Student: The target is a type II toxin-antitoxin system HicA family toxin from Bacillota: MRSYTIQKVIEILEKKGFSIEEPENNGVLHCIAPSYKEIKIKTDGVTHYFKVLTKYTTHFEKALEWAGVENLEDVA

The starting antibody Fv, numbered sequentially along each chain, is: VH: EVQLEESGPELVKPGASVKISCKASGYTFTYAQYNWLRQKPGQGLEWIGWVNRYNHNLNEKFKDKATLTADTSSSIVYMHLSSLTSDDNAVYFCTRLSPKKLKIYWGEGTLLTVSS VL: DILMTQTPLSLPVSLGDQASISCRSSQSLLDSDGDNLLEWYLQKPGQSPTLLIYKASNRASGVPDRFSGSGSGTDFTLKISRVEAEDLGVYYCFQNYGSNRTFGAGTKLEVK

In silico complex, binder last:
């Protein structure tokens, strides 16, 4: 699986229509699609921890799969 | 906490164009999708489209009427409406979703009046 | 476009009554994950609309539990178990399934 910077993760999610919020600087990104599918992200700058419903992974592509997001690679 | 400030009321002549703005205030460190809607006098709601800093999606009905843009440096989104007629008389709303609170914030609306 | 049909268009009630509002879509709103992409909004007089229900049955933040949404596919219902004065206004259903998102015509909840 590919390694992504957090900036690239945010970019991909926004291109897929997610809204993303980091309330009160607690380091957790709250991401929600228009369909209300959620991904929560905690990062230490190197490793990203993704939560989708009750499942956890450090692999962005797996988190997107669990959230029902198609095709990880944007041509843009 | 988050407030959406829309630009003030607009009175324009048929055939003119107008640009309506929506500025987010409060906690602004977010990557938000904004939606635009309208409500004609005495009628229901109509979805126009959404916009963020990368992409937009327009209701096909508005493809020749509306252009949605975002200014990431100032947390402002815009809707440009062209070739205005009295059929465009409405209050225009911007909205955005808070993922953490699962709450939709609404602007107060921008009244657009197209008259001769 | 997906047509959203609300009934009734006007619903007079006494405070404390139960209210029930129907919304039917011209095609299924059920996505491949089993979520119904149907929302309910309330617009109180002179105010902007507010989200009540998302994905047919989930209450938005701060919405009292007297509001409940149900249904699947093409038939959806919003129920208010005990109407309060603050619940008066126009209720809209909204589909977020199609590329062109659409609202129902609205149901006005008002005192008899």
């Amino acid at each position: 699986m590919r390694s992504y910077t957090i900036q690239k993760v945010i970019e991909i999610l926004e291109k897929k229509g997610f809204s993303i919020e980091e309330p009160e600087n607690n380091g957790v990104l709250h991401c929600i699609a228009p369909s209300y599918k959620e991904i929560k992200i905690k990062t230490d700058g190197v490793t990203h921890y993704f939560k989708v419903l009750t499942k956890y992974t450090t692999h962005f592509e797996k988190a997107l799969e669990w959230a029902g997001v198609e095709n990880l690679e944007d041509v843009a | 906490e988050v407030q959406l400030e829309e630009s003030g009321p607009e009175l324009v002549k048929p055939g003119a164009s107008v640009k309506i703005s929506c500025k987010a205030s409060g906690y602004t460190f977010t990557y938000a999708q904004y939606n635009w809607l309208r409500q004609k006098p005495g009628q229901g709601l109509e979805w126009i489209g959404w916009v963020n800093r990368y992409n937009h999606n327009l209701n096909e009905k508005f493809k020749d009427k509306a252009t949605l843009t975002a200014d990431t440096s100032s947390s402002i989104v815009y809707m440009h409406l062209s070739s205005l007629t009295s059929d465009d008389n409405a209050v225009y709303f911007c909205t955005r979703l808070s993922p953490k609170k699962l709450k939709i914030y609404w602007g107060e609306g921008t009244l657009l009046t197209v008259s001769s | 476009d997906i047509l959203m049909t609300q009934t009734p268009l006007s619903l007079p009630v006494s405070l404390g009554d139960q209210a029930s509002i129907s919304c039917r879509s011209s095609q299924s709103l059920l996505d491949s994950d089993g979520d119904n992409l149907l929302e309910w909004y309330l617009q109180k007089p002179g105010q902007s609309p507010t989200l009540l229900i998302y994905k047919a049955s989930n209450r938005a933040s701060g919405v009292p539990d007297r509001f409940s949404g149900s249904g699947s596919g093409t038939d959806f219902t919003l129920k208010i178990s005990r109407v309060e004065a603050e619940d008066l206004g126009v209720y809209y259903c909204f589909q977020n399934y199609g590329s062109n998102r659409t609202f129902g015509a609205g149901t006005k909840l008002e005192v008899k």

Tutor: Every structure and outcome here comes from prediction, not experiment.

Student: In what direction, if any, does VL N96W move binding?

Tutor: Downward, by prediction. VL Asn96, in CDR-L3, hydrogen-bonds to the backbone of target Pro34. Tryptophan yields no reliable pose, perhaps because its bulky ring cannot reproduce that bond.

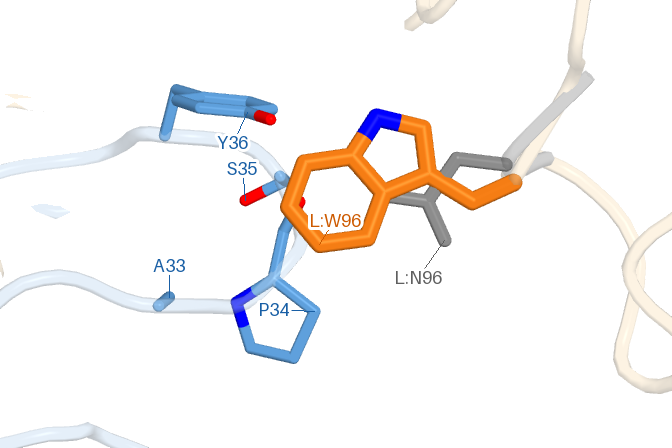
VL N96W, overlaid on the earlier pose near target Pro34 and Ser35, with the old side chain gray, the new orange and target residues blue. Dashes in these pictures mark polar contacts in a single prediction; some don't hold up in repeat predictions, and the text doesn't count them.

Student: What does VH Y31H/L97F do to the bound state?

Tutor: It is predicted to destabilise it. VH Tyr31 lies against target Ile10, Glu14 and Ile20, and VH Leu97 against target Ile32 and Tyr36. Both hydrophobic patches change at once and the pose becomes uncertain, so neither mutation can be singled out.

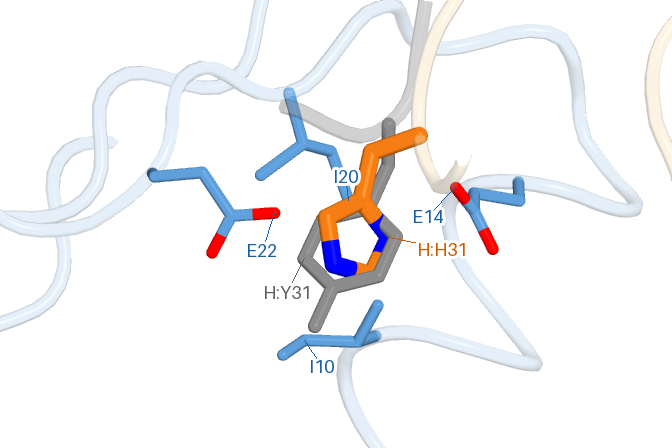
VH Y31H beside target Ile10, Glu14, Ile20 and Glu22.

Student: Is VH Q33P a better binder than the baseline?

Tutor: Yes, the predicted binding is better. VH Gln33, in CDR-H1, hydrogen-bonds with target Gly17 and Ser19. Proline rests against both instead, and VH Ala32 and Leu97 gain contact with that serine. A snugger, stiffer loop may outweigh the lost bonds. This becomes the baseline.

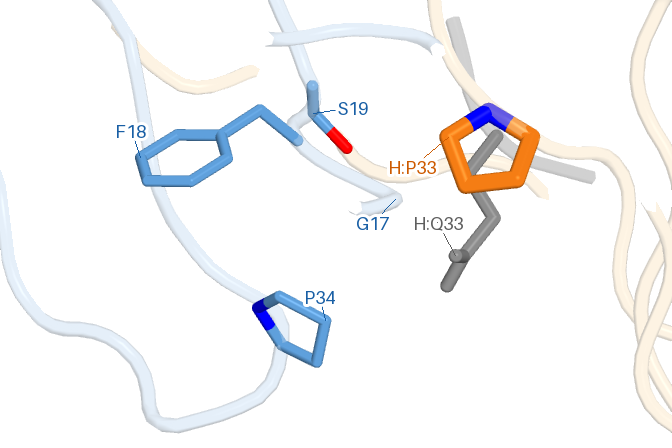
VH Q33P beside target Gly17, Phe18 and Ser19.

Student: Would you call VL R101M stronger or weaker?

Tutor: Neither; computed binding is comparable. VL Arg101 only grazes target Pro34, and methionine makes no lasting contact, so the position seems peripheral. VH Leu97 loses target Ser19 at no evident cost. Arginine stays.

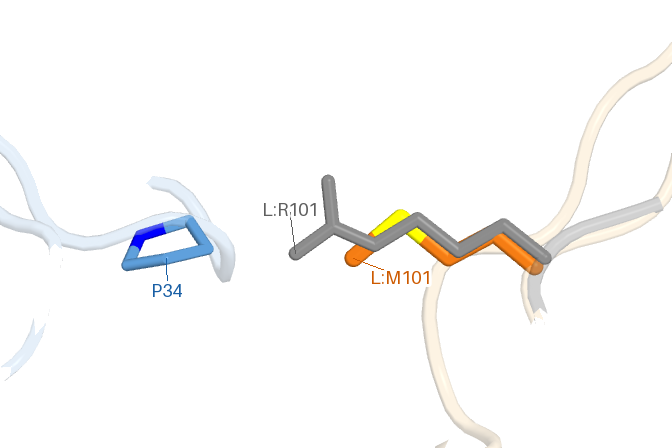
VL R101M near target Pro34.

Student: How's binding affected by VH S98G?

Tutor: Very negatively, the model says. VH Ser98, in CDR-H3, hydrogen-bonds to target Glu21, and with glycine no dependable pose emerges. Removing the hydroxyl and loosening the loop could both contribute.

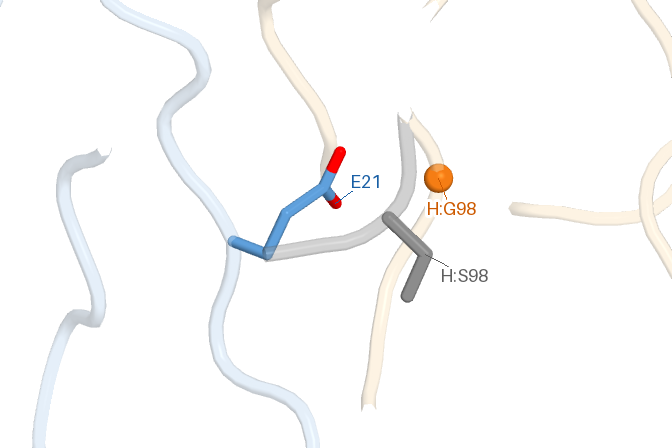
VH S98G beside target Glu21.

Student: Is VH Y54L a poorer binder than the baseline?

Tutor: Yes, poorer in the predictions. VH Tyr54, in CDR-H2, lies along target Glu11, Glu14 and Lys15 on a helix. Leucine reaches the same residues, so the contacts alone don't explain it. A broad ring may cover their long side chains better.

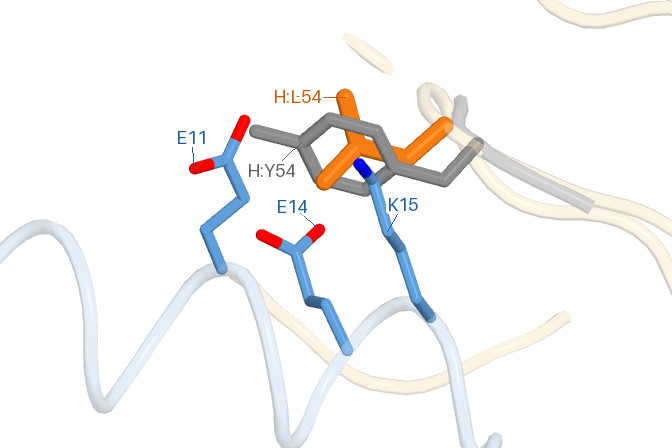
VH Y54L against target Glu11, Glu14 and Lys15.

Student: Which way does VH T30I/A32I move binding?

Tutor: Predicted binding stays about level. VH Thr30 only brushes target Ile20 and Glu21, whereas isoleucine settles against Glu21. VH Ile32 touches target Ser19 as alanine does. VH Pro33 gains target Phe18 while VH Leu97 loses Ser19, so the added bulk seems merely to redistribute contact. Neither mutation is kept.

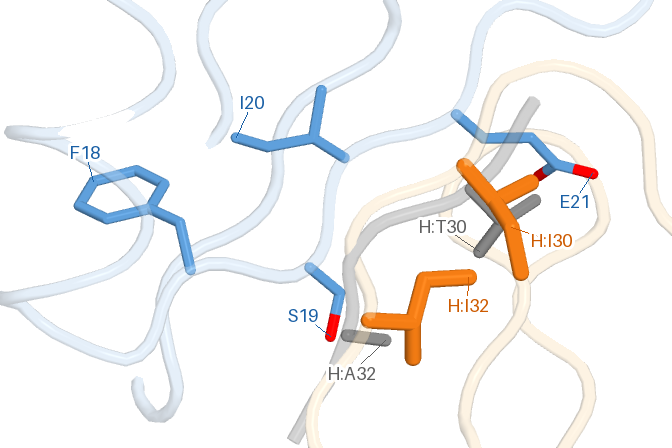
VH T30I/A32I along target Phe18, Ser19, Ile20 and Glu21.

Student: How would you characterise the impact of VH Y31K on the bound state?

Tutor: The modelled stability is essentially unaltered. Lysine keeps tyrosine's contacts with target Ile10, Glu14 and Ile20, including the backbone-to-backbone hydrogen bond to Ile20, though VH Phe29 loses its packing against target Glu22. A long carbon chain can apparently stand in for the ring. The baseline keeps tyrosine.

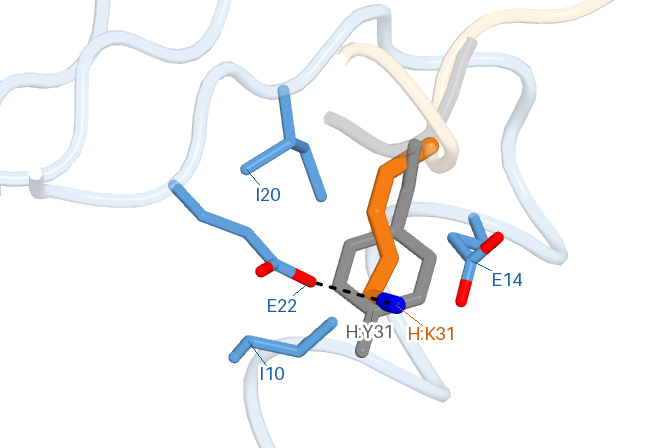
VH Y31K beside target Ile10, Glu14, Ile20 and Glu22.

Student: Does VH P33V/R53P bind better than the baseline?

Tutor: No, it is predicted to be far poorer, with no trustworthy pose. The design gives up both VH Pro33's fit against target Gly17 and Ser19 and VH Arg53's salt bridge to target Glu14. The new proline may also distort CDR-H2, but these effects can't be separated.

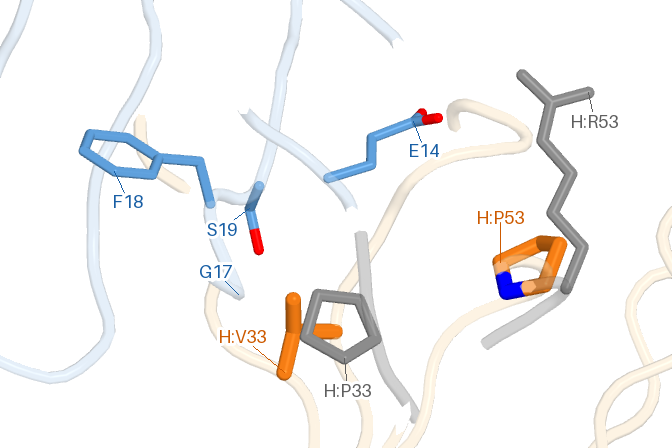
VH P33V/R53P near target Glu14, Gly17 and Ser19.

Student: Is the result stronger or weaker with VH T30I/VL L37F?

Tutor: Weaker, as computed. VH Ile30 again meets target Glu21, and VL Phe37 touches target Ser35 just as leucine does. The contacts reveal no clear cause. T30I was tolerated in another pair, which casts suspicion on the larger ring without proving anything.

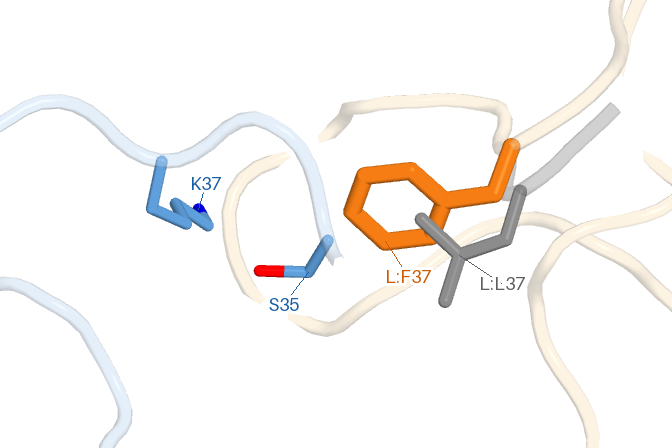
VL L37F near target Ser35 and Lys37.

Student: How does VH Y54K affect binding?

Tutor: Negatively, in the model. Lysine forms a salt bridge with target Glu11 but gives up tyrosine's packing along the helix. Hydrogen bonds from VH Asn55 to the backbone of target Lys15 and from VL Glu39 to target Tyr36 also disappear. A charge pair seems a poor exchange for the ring.

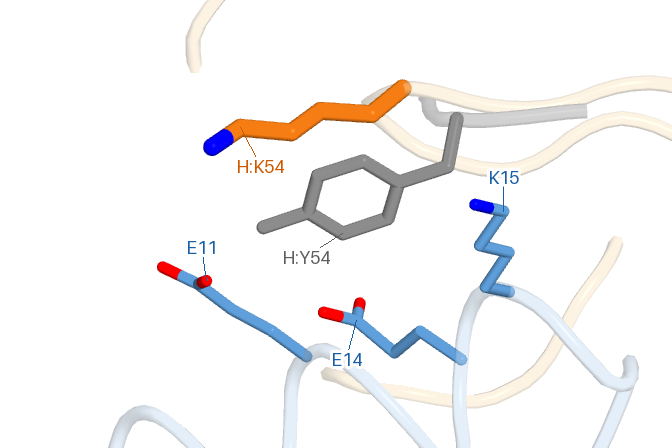
VH Y54K beside target Glu11, Glu14 and Lys15.

Student: Is VH L102I poorer than the baseline?

Tutor: No, it is expected to bind better. VH Leu102, in CDR-H3, touches target Ile32, while isoleucine reaches target Tyr36 too. The two side chains are the same size, so earlier branching probably suits this hydrophobic patch. The baseline now carries VH Q33P/L102I.

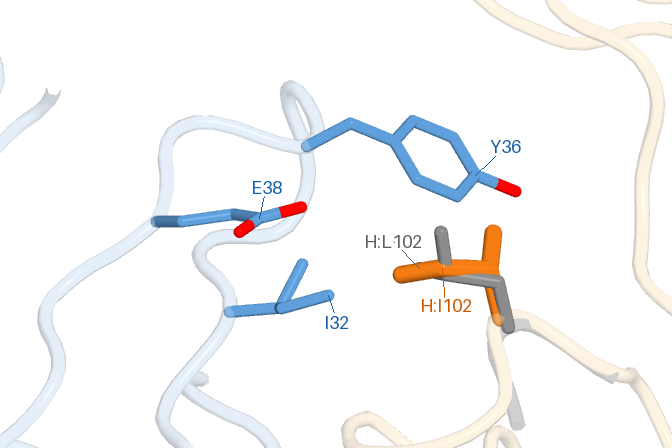
VH L102I beside target Ile32, Tyr36 and Glu38.

Student: In what direction does VH R53G move binding?

Tutor: Steeply downward, by prediction. VH Arg53 lies against target Glu14 and pairs with its charge. Glycine can do neither, and the model finds no convincing pose. Both designs lacking this arginine fare badly, which suggests the salt bridge is an anchor, though loop shape may matter too.

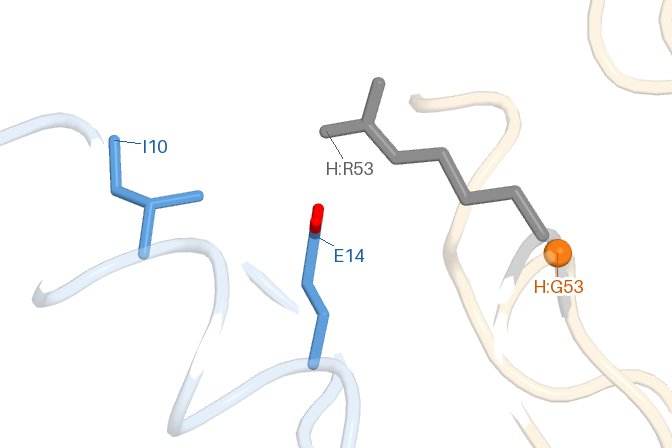
VH R53G near target Ile10 and Glu14.

Student: What happens to the bound state with VH Y54T/VL L37H?

Tutor: It is strongly destabilised in the model. Where VH Tyr54 covers the helix, short threonine scarcely reaches target Glu14 and Lys15. VL His37 still meets target Ser35. VH Thr30 gains a hydrogen bond to the backbone of target Ile20, but VH Phe29, Pro99 and Ile102 each lose packing. Losing the tyrosine fits the earlier pattern, though histidine may share the blame.

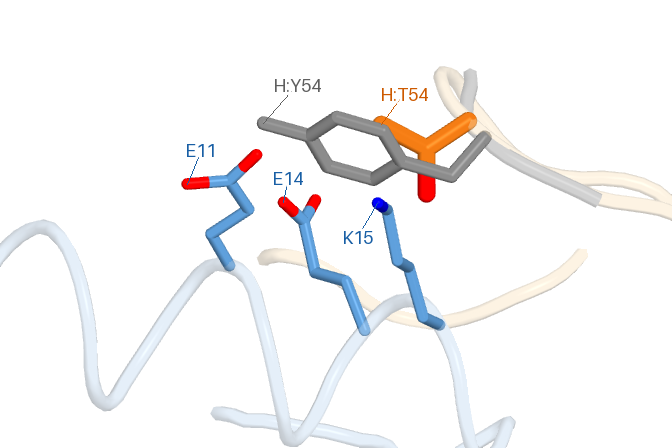
VH Y54T near target Glu11, Glu14 and Lys15.

Student: Does VL Y54V give a better binder than the baseline?

Tutor: No, a poorer one is predicted. VL Tyr54 is a framework residue resting against target Tyr36. Valine keeps that contact, but presumably offers less surface than an aromatic ring.

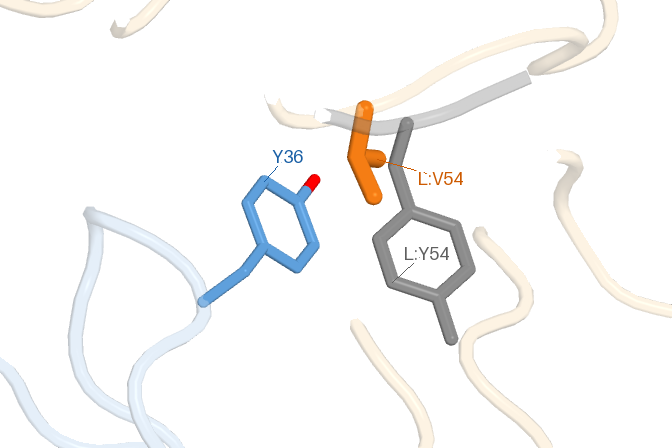
VL Y54V against target Tyr36.

Student: Would you call VH P99E/VL D35W stronger or weaker?

Tutor: Much weaker by prediction, and the pose is unresolved. VH Pro99 nestles against the target's strands around Ser19, Glu21 and Ile32, while VL Asp35 forms a salt bridge with target Lys37. Glutamate could bring like charge close to Glu21, and tryptophan cannot form the salt bridge. Either might be responsible.

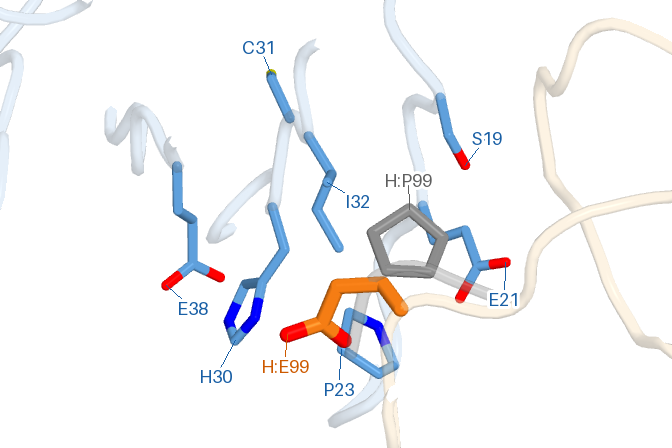
VH P99E among target Ser19, Glu21, His30 and Ile32.

Student: How's binding affected by VL D35L/R101W?

Tutor: The computed effect is strongly negative. VL Leu35 hardly meets target Lys37, so aspartate's salt bridge is gone. VL Trp101 sits more fully against target Pro34 than arginine does, but VH Phe29 loses target Asn25 and VH Ile102 loses target Ile32. The missing charge pair is a plausible cause, although Asp35 has only been changed alongside another residue.

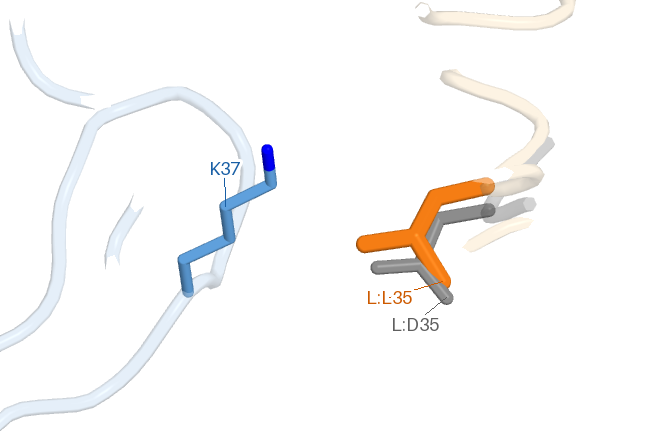
VL D35L near target Lys37.

Student: Is VH F29R/VL D33Q a poorer binder than the baseline?

Tutor: No, it is predicted to be better, and both mutations are kept. VH Phe29 lies against target Glu22 and Asn25. Arginine retains the backbone hydrogen bond to Glu22, adds a salt bridge to it, touches target Glu24 and hydrogen-bonds to the backbone of target Pro23. Positive charge plausibly suits this acidic loop. VH Tyr31 also gains a hydrogen bond to Glu22, while VH Lys100 loses its salt bridge to Glu24.

VL Gln33 gives up aspartate's salt bridge to target Lys37, but still lies against it and reaches target Gly68. Neither mutation appears alone, so the credit belongs to the pair.

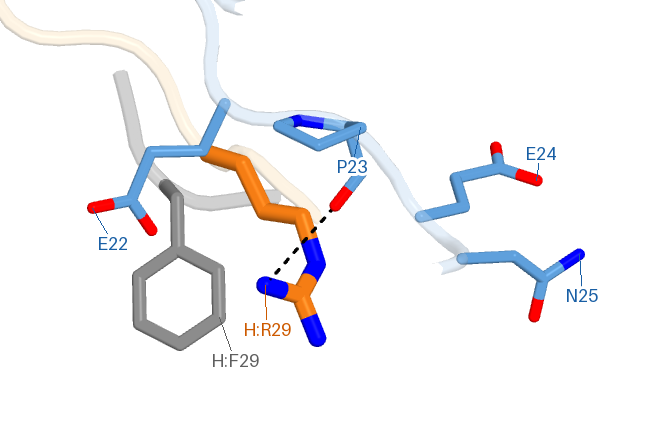
VH F29R beside target Glu22, Pro23, Glu24 and Asn25.

Student: Which design is best overall?

Tutor: The one with VH F29R/Q33P/L102I and VL D33Q. It is predicted to bind far better than the start, with moderate confidence in its interface: VH: EVQLEESGPELVKPGASVKISCKASGYTRTYAPYNWLRQKPGQGLEWIGWVNRYNHNLNEKFKDKATLTADTSSSIVYMHLSSLTSDDNAVYFCTRLSPKKIKIYWGEGTLLTVSS VL: DILMTQTPLSLPVSLGDQASISCRSSQSLLDSQGDNLLEWYLQKPGQSPTLLIYKASNRASGVPDRFSGSGSGTDFTLKISRVEAEDLGVYYCFQNYGSNRTFGAGTKLEVK

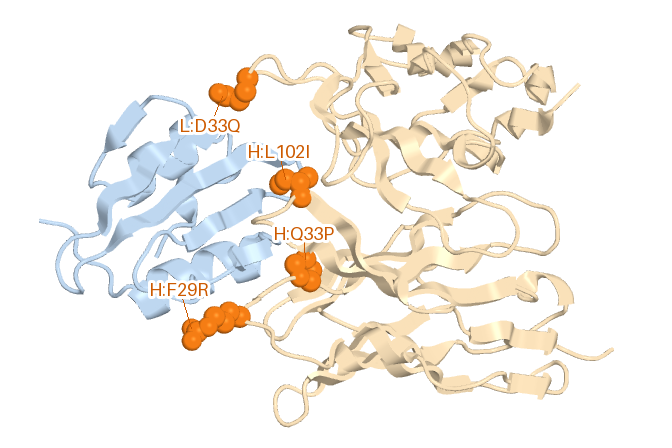
The final complex, with the target pale blue, the binder pale orange and side chains that differ from the start as orange spheres.

Student: What does this target want from a binder?

Tutor: Along the target's helix, the predictions favor a positive VH Arg53 opposite Glu14, with the broad ring of VH Tyr54 beside it. On the target's strands, they favor proline at VH 33 and the hydroxyl of VH Ser98 for Glu21, with VH Pro99 fitted closely alongside. VH 31 accepts tyrosine or lysine.

Around target Ile32 and Tyr36, they favor hydrophobic shape, from VH Ile102, VH Leu97 and the aromatic VL Tyr54. The small, polar VL Asn96 suits the backbone of target Pro34. On evidence from paired mutations only, they also favor VH Arg29 at the acidic loop and VL Asp35 at target Lys37, where VL Asp31 makes another salt bridge and VL 33 can be neutral.

They weigh against glycine at VH 53 or 98, tryptophan at VL 96, and replacing either Tyr54 with a non-aromatic side chain, even one that adds a salt bridge.